User: Which surface of the target, a bacterial DUF2971 domain-containing protein, does this minibinder cover?

Target: MSKKIKLYHYTRAEIQSIEQKGILIRTIEQTRRDFMEQYKSKLSSQAIEHFTSSWGHECEDFNIDAQHSVWFVSKRPEENCMGVFYLVSMYGGEVISMIGEGNEDSKRFLESIGEPLEVVCSIPEDDPSLVRYGNTECRLQRAVMPSEIIEINKLSCNPAKSEWKY

Starting binder: MSKREQVIELIREMIEILERALADEDFDAAAYKDEKEAEVRENFPDEPIAKKAVKMFRVAAEDTDGFGPRVVRRLKYYISLLRRQ

Co-folded model of the target and the binder:
Amino acid sequence: MSKKIKLYHYTRAEIQSIEQKGILIRTIEQTRRDFMEQYKSKLSSQAIEHFTSSWGHECEDFNIDAQHSVWFVSKRPEENCMGVFYLVSMYGGEVISMIGEGNEDSKRFLESIGEPLEVVCSIPEDDPSLVRYGNTECRLQRAVMPSEIIEINKLSCNPAKSEWKY
Amino acid sequence: MSKREQVIELIREMIEILERALADEDFDAAAYKDEKEAEVRENFPDEPIAKKAVKMFRVAAEDTDGFGPRVVRRLKYYISLLRRQ
Repeated sequence: MSKKIKLYHYTRAEIQSIEQKGILIRTIEQTRRDFMEQYKSKLSSQAIEHFTSSWGHECEDFNIDAQHSVWFVSKRPEENCMGVFYLVSMYGGEVISMIGEGNEDSKRFLESIGEPLEVVCSIPEDDPSLVRYGNTECRLQRAVMPSEIIEINKLSCNPAKSEWKY
Repeated sequence: MSKREQVIELIREMIEILERALADEDFDAAAYKDEKEAEVRENFPDEPIAKKAVKMFRVAAEDTDGFGPRVVRRLKYYISLLRRQ
């Protein structure tokens, strides 16, 4: 067996879903549809209109990249790093939160669901799905299986203060 | 030059700074973060894409190894949005 490396994924999600299913890859359309099916009844009409009027205007390159990979870093970022804050303060990954942060109702809703998480994964370093981007960033072009997750750490996150801690 | 083209050029400058920092350990992208935020605040206060771009630029400038490539891809996406208008 080839050597494995420890990789760190940051997200706001349901812990049990990650434990049971790992970290999934879904199309942008599936992610948005699943989100609206699950949460539409809890969103204000203003938030719903914001999402629906905004979605569908993204460029093809961003849509393809976001649909096919799980993002990681190979070194744990420092506390209060804004890159991690951006990933753990709002539910749904960039597909949902990049649009949702532009409306105050939707932003507050996304900050209120799920948990801010560090997911520690063990991935074969020669896995053909693993693509490196410089010294630290990498992406896995497949789902992460539950057996590849060695830790799920709940973070402290205060969206109002733009703060987070391990 | 149109406002849209001015925003595209601003975003290109952000990309160049980040790509230089990714290529050269001694180049400090963080040195540009306050300048770019001021430039957006002063020259592009009503441009939503410029505001999003400089927020992402600051993220990558503060941690280029961890977030540089991700932000560069997003900044290129913002340019493509502006060109489709």

Reply: It covers a patch of helices, strands and loops. The target's W71, M82, Y86, L87 and M98 offer nonpolar surface, with charged E58, E94, E137 and R139 nearby. The binder lays its fourth helix across this patch, with help from its third. Every complex discussed here is a model, and every binding outcome is a prediction drawn from those models, not a measurement.

User: The binder's P69, early in helix 4, rests against the target's Y133 and E137. What does P69S do?

Reply: This candidate is predicted to bind far better and becomes the parent sequence. Serine keeps the Y133 contact, and its backbone hydrogen bonds to E137. Binder G68 also bonds to E137, and binder D65 to target T136. Proline has no amide hydrogen, so replacing it probably lets this turn engage the target's backbone.

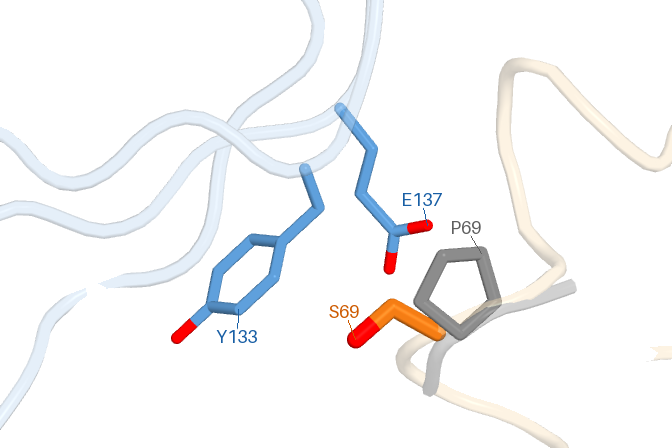
P69S beside target Y133 and E137, with the old side chain gray, the new one orange and target residues blue. Only one of the repeated predictions is pictured each time, with dashes for its possible hydrogen bonds; the description keeps to bonds found in a majority of the models.

User: What about R70Q+L81D? Binder R70 lies against target W71 and L87, salt bridges to E94 and bonds through its backbone to E137. Binder L81 touches target E58.

Reply: The pair is predicted to be harmful, so the parent stays. The binder shifts. Q70 keeps L87 and bonds to target G83's backbone but loses the other partners, while D81 finds no lasting contact. Reduced packing at either position could be responsible.

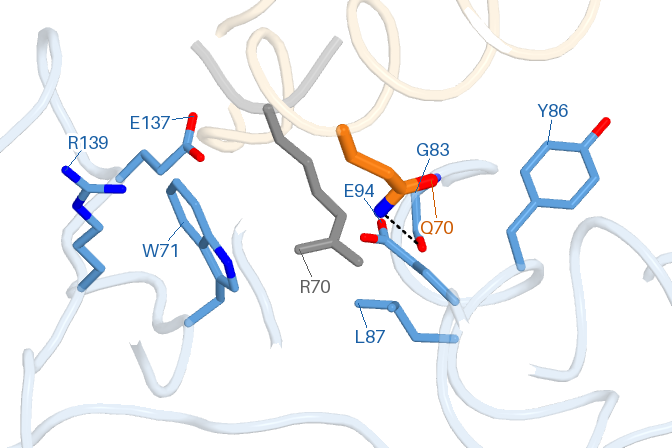
R70Q with target W71, G83, L87, E94 and E137.

User: And V40L+R70L? Binder V40, in helix 2, has no consistent target contact, and R70 sits as before.

Reply: Binding is predicted to be worse, and neither is kept. L40 stays clear of the target. L70 retains W71 and L87 but loses E94 and E137, which may matter, though an internal effect of L40 cannot be excluded.

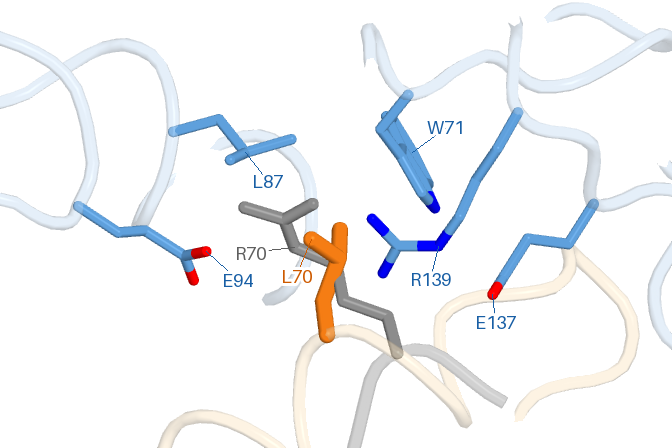
R70L with target W71, L87, E94 and E137.

User: Binder F67 nestles among target W71, C81 and G83, while binder R74 touches M98 and pairs with E94. How does F67Y+R74K fare?

Reply: It is predicted to be severely damaging and is dropped. The model cannot place the binder reliably, so there are no new contacts to interpret. A hydroxyl might crowd the phenylalanine's site, or lysine might replace arginine poorly.

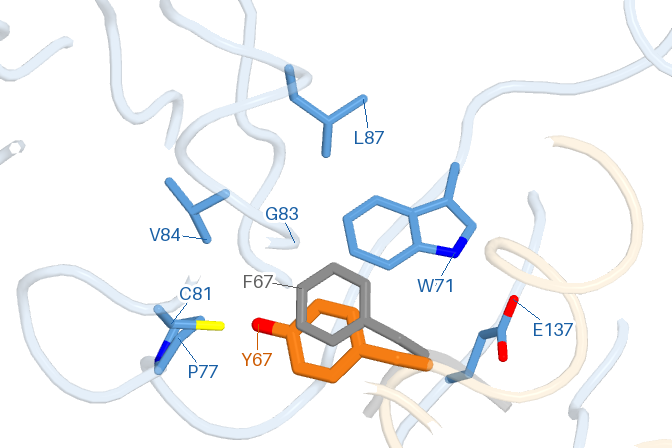
F67Y with target W71, C81, G83 and L87.

User: Binder R73 salt bridges to the target's own D65 and lies against its positively charged R139. What happens with R73K?

Reply: The substitution is predicted to be harmless, with no gain, so the parent stands. Lysine touches both residues without the salt bridge, and binder S69 gains a hydrogen bond to R139. That salt bridge seems dispensable.

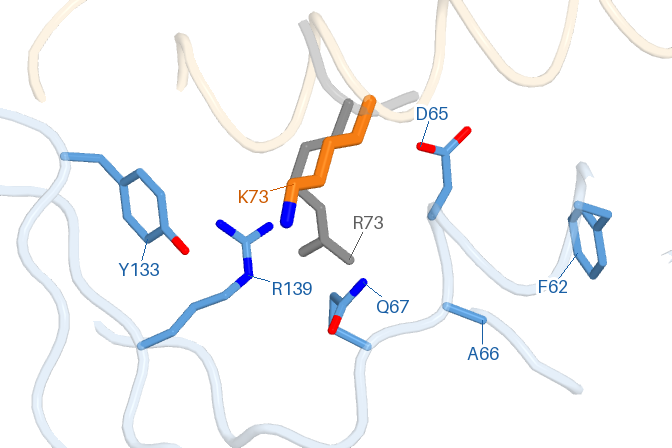
R73K with target D65, A66 and R139.

User: What of R70L+Y77F? Besides R70's contacts, this involves binder Y77, which hydrogen bonds to target E58 and leans on F62 and M98.

Reply: This candidate is predicted to bind worse and is set aside. In a shifted pose, L70 holds only L87, and F77 touches M98 and I99. Removing the hydroxyl removes the E58 bond, but R70L also appeared in an earlier weaker candidate, so the blame is uncertain.

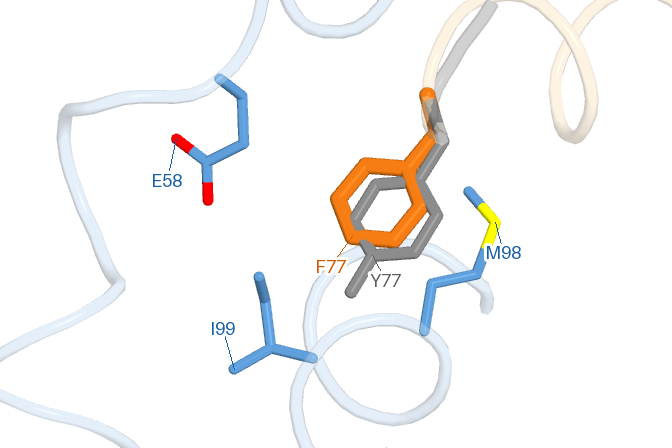
Y77F with target E58, M98 and I99, the old binder overlaid on the new pose.

User: Binder D65 sits against target N135 and T136, hydrogen bonds to T136 and pairs backbones with E137. What does D65G do?

Reply: It is predicted to be harmful, leaving the parent in place. Glycine makes only a backbone bond to T136, and binder S69 loses Y133. Aspartate probably anchors the start of the helix to this loop, which flexible glycine does poorly.

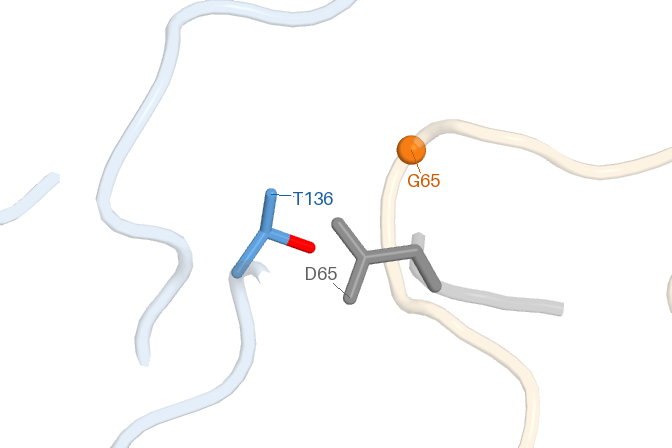
D65G with target T136, the old binder overlaid on the new pose.

User: How about F67M+S69Q? Binder F67 occupies the site by target W71, C81 and G83, and S69 contacts Y133 and E137.

Reply: Together they are predicted to be damaging and are not adopted. M67 loses C81, whereas Q69 keeps serine's contacts and adds packing against E137. That suggests methionine fills the site less well than a ring, though the pair cannot establish it.

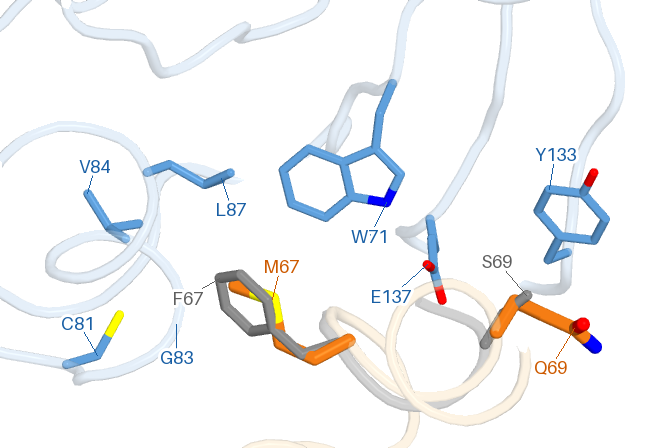
F67M+S69Q with target W71, C81, G83, Y133 and E137.

User: And R70M+Y78A? Binder R70 spans target W71, L87, E94 and E137, while binder Y78 only grazes M98.

Reply: Worse binding is predicted, so the parent remains. M70 preserves W71, L87 and the E137 backbone bond but loses E94, and A78 still grazes M98. The cost could come from lost contact with E94 or from removing the tyrosine's bulk.

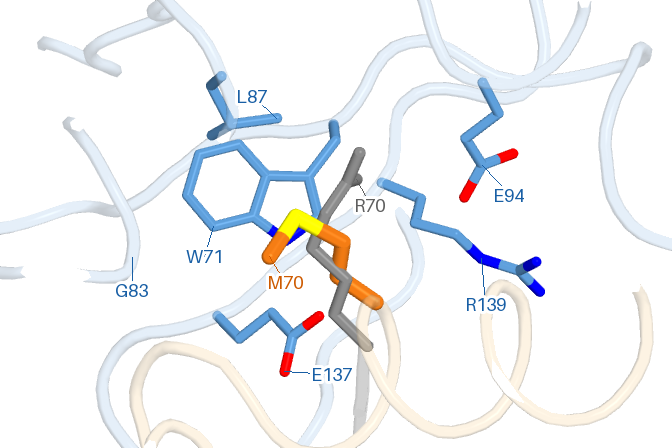
R70M with target W71, L87, E94 and E137.

User: Binder D63, in the loop before helix 4, has no regular target partner. What does D63N do?

Reply: It is predicted to be harmful and is discarded. Asparagine merely brushes target C81. Binder D65 loses its side-chain bond to T136 and its backbone pairing with E137, and binder V59 leaves Y86. The effect looks indirect, perhaps through the loop's shape.

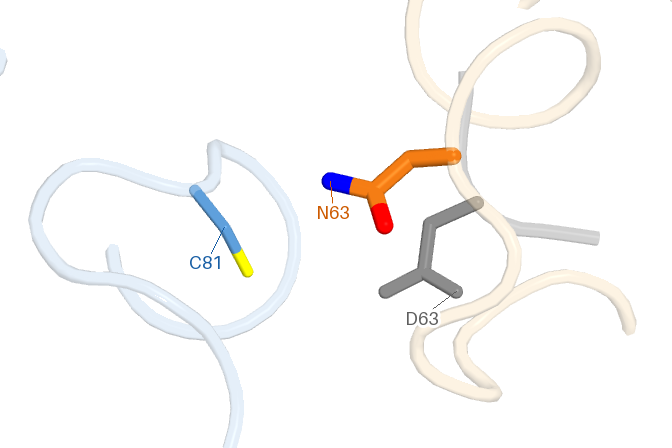
D63N with target C81.

User: Near the binder's end, R84 bonds to target E58's backbone and touches C59. What about R84H?

Reply: Histidine is predicted to be tolerated, with binding about level, and the parent is unchanged. It keeps C59 without the hydrogen bond, suggesting that this peripheral bond contributes little.

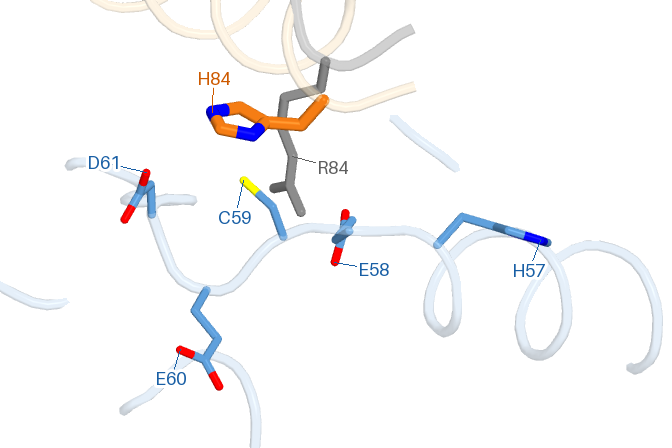
R84H with target H57, E58 and C59.

User: Binder G66 lightly contacts target W71, V73, T136 and E137, next to F67 in its usual site. How does G66N+F67L fare?

Reply: It is predicted to bind worse and goes no further. The binder moves, with N66 reaching target P77, C81 and E78's backbone, and L67 meeting V73, G83 and V84. Binder D65 loses its E137 pairing. Asparagine's bulk or the missing ring could have displaced the helix.

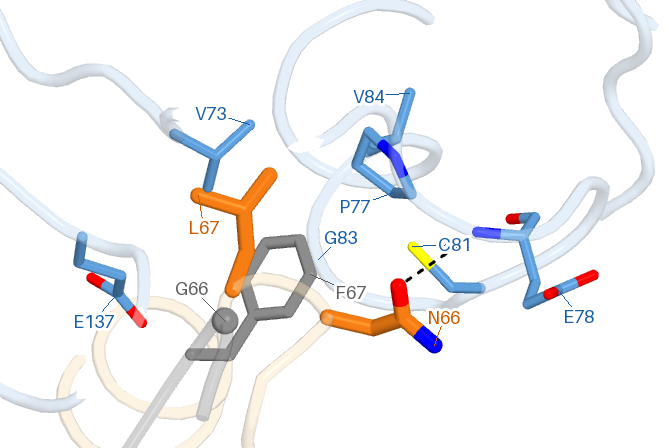
G66N+F67L with target V73, P77, E78, C81, G83 and V84.

User: Binder K52, in helix 3, skims target M98 and E101, and S69 still meets Y133 and E137. What does K52R+S69Q do?

Reply: This pair is predicted to be advantageous and becomes the parent sequence. R52 salt bridges to E101 and bonds to M98's backbone. Q69 keeps serine's contacts and adds packing on W71 and E137, while binder Y78 gains a bond to E101. Both longer side chains plausibly help. Glutamine's presence here also makes F67M the likelier cause of the earlier loss.

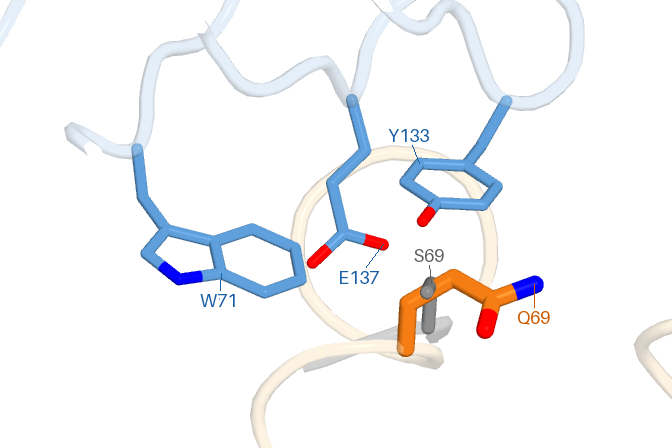
S69Q with target W71, Y133 and E137.

User: In this parent, binder R70 touches target W71 and L87 and bonds to E137, without the E94 salt bridge. G66 skims V73, T136 and E137. What about G66S+R70F?

Reply: The prediction is better binding, and this candidate takes over as parent. F70 keeps those contacts and also lies against E94, while S66 touches the target only lightly. Binder F67 regains W71, and Q69 turns to hydrogen bond with R139. A broad ring may cover this site better than glutamine, leucine or methionine did, although serine could contribute and the parent has changed.

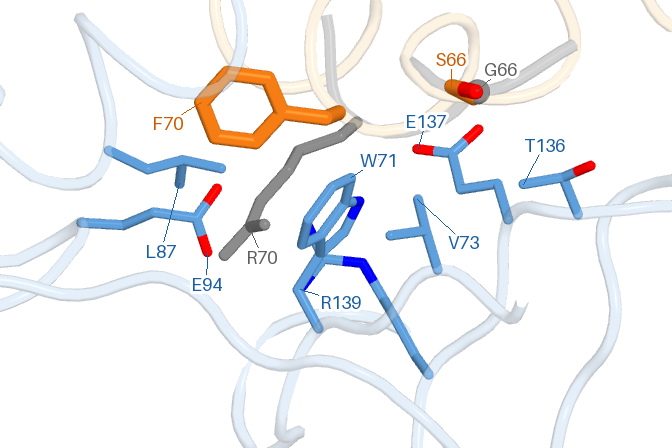
G66S+R70F with target W71, V73, L87, E94, T136 and E137.

User: And E25A+D65T? Binder E25 is in a loop without stable target contacts, while binder D65 hydrogen bonds to target N135, T136 and E137.

Reply: They are predicted to be very harmful and are rejected. A25 gains no contact. T65 keeps only the backbone pairing with E137, and binder Q69 loses R139. As with glycine, losing aspartate's hold on the loop is the likely cause, though E25A is not assessed alone.

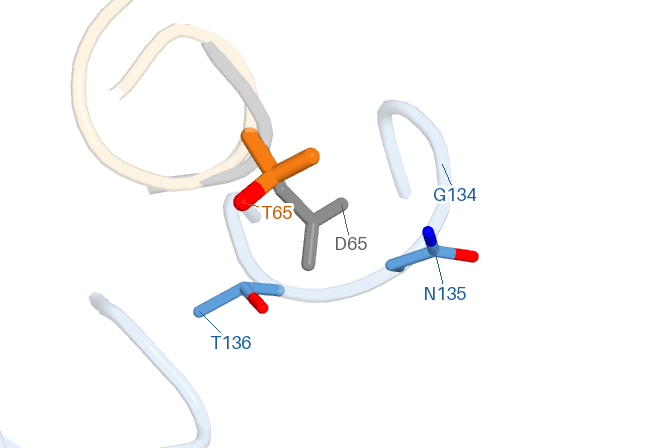
D65T with target G134, N135 and T136.

User: Which design comes out best, and what does this target want from a binder?

Reply: The best carries K52R+G66S+P69Q+R70F. It is predicted to bind far better than the start, with a confidently modeled interface.

Final binder: MSKREQVIELIREMIEILERALADEDFDAAAYKDEKEAEVRENFPDEPIAKRAVKMFRVAAEDTDSFGQFVVRRLKYYISLLRRQ

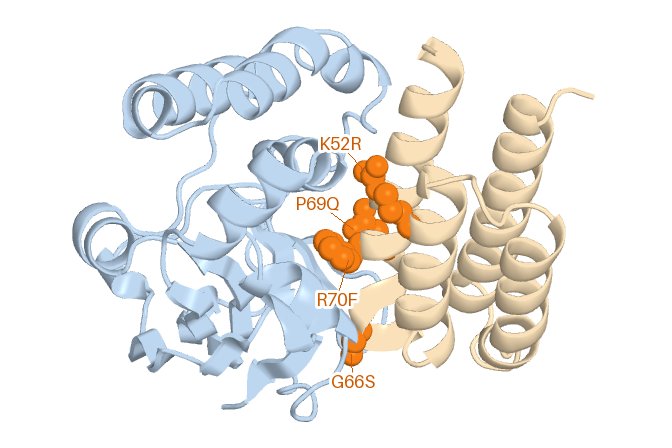
The final complex, with the target pale blue, the binder pale orange and side chains that differ from the start as orange spheres.

The predictions favor a binder whose fourth helix begins by hydrogen bonding to target N135, T136 and E137. That calls for aspartate at binder position 65, supported by D63, and a free backbone amide at 69, where serine or glutamine serves. They favor phenylalanines at 67 and 70 against target W71, C81, G83 and L87, with a small residue at 66, though this evidence comes from paired substitutions.

Around that core, binder M56 and V59 cover target Y86 and M82, binder Y77 covers F62 and M98, and binder R52, R74 and Y78 meet E101 with positive charges and a hydroxyl. Positions 73 and 84 accept lysine and histidine, respectively. The predictions argue against proline at 69, glycine or threonine at 65 and asparagine at 63, and more tentatively against replacing F67 or putting glutamine, leucine or methionine at 70.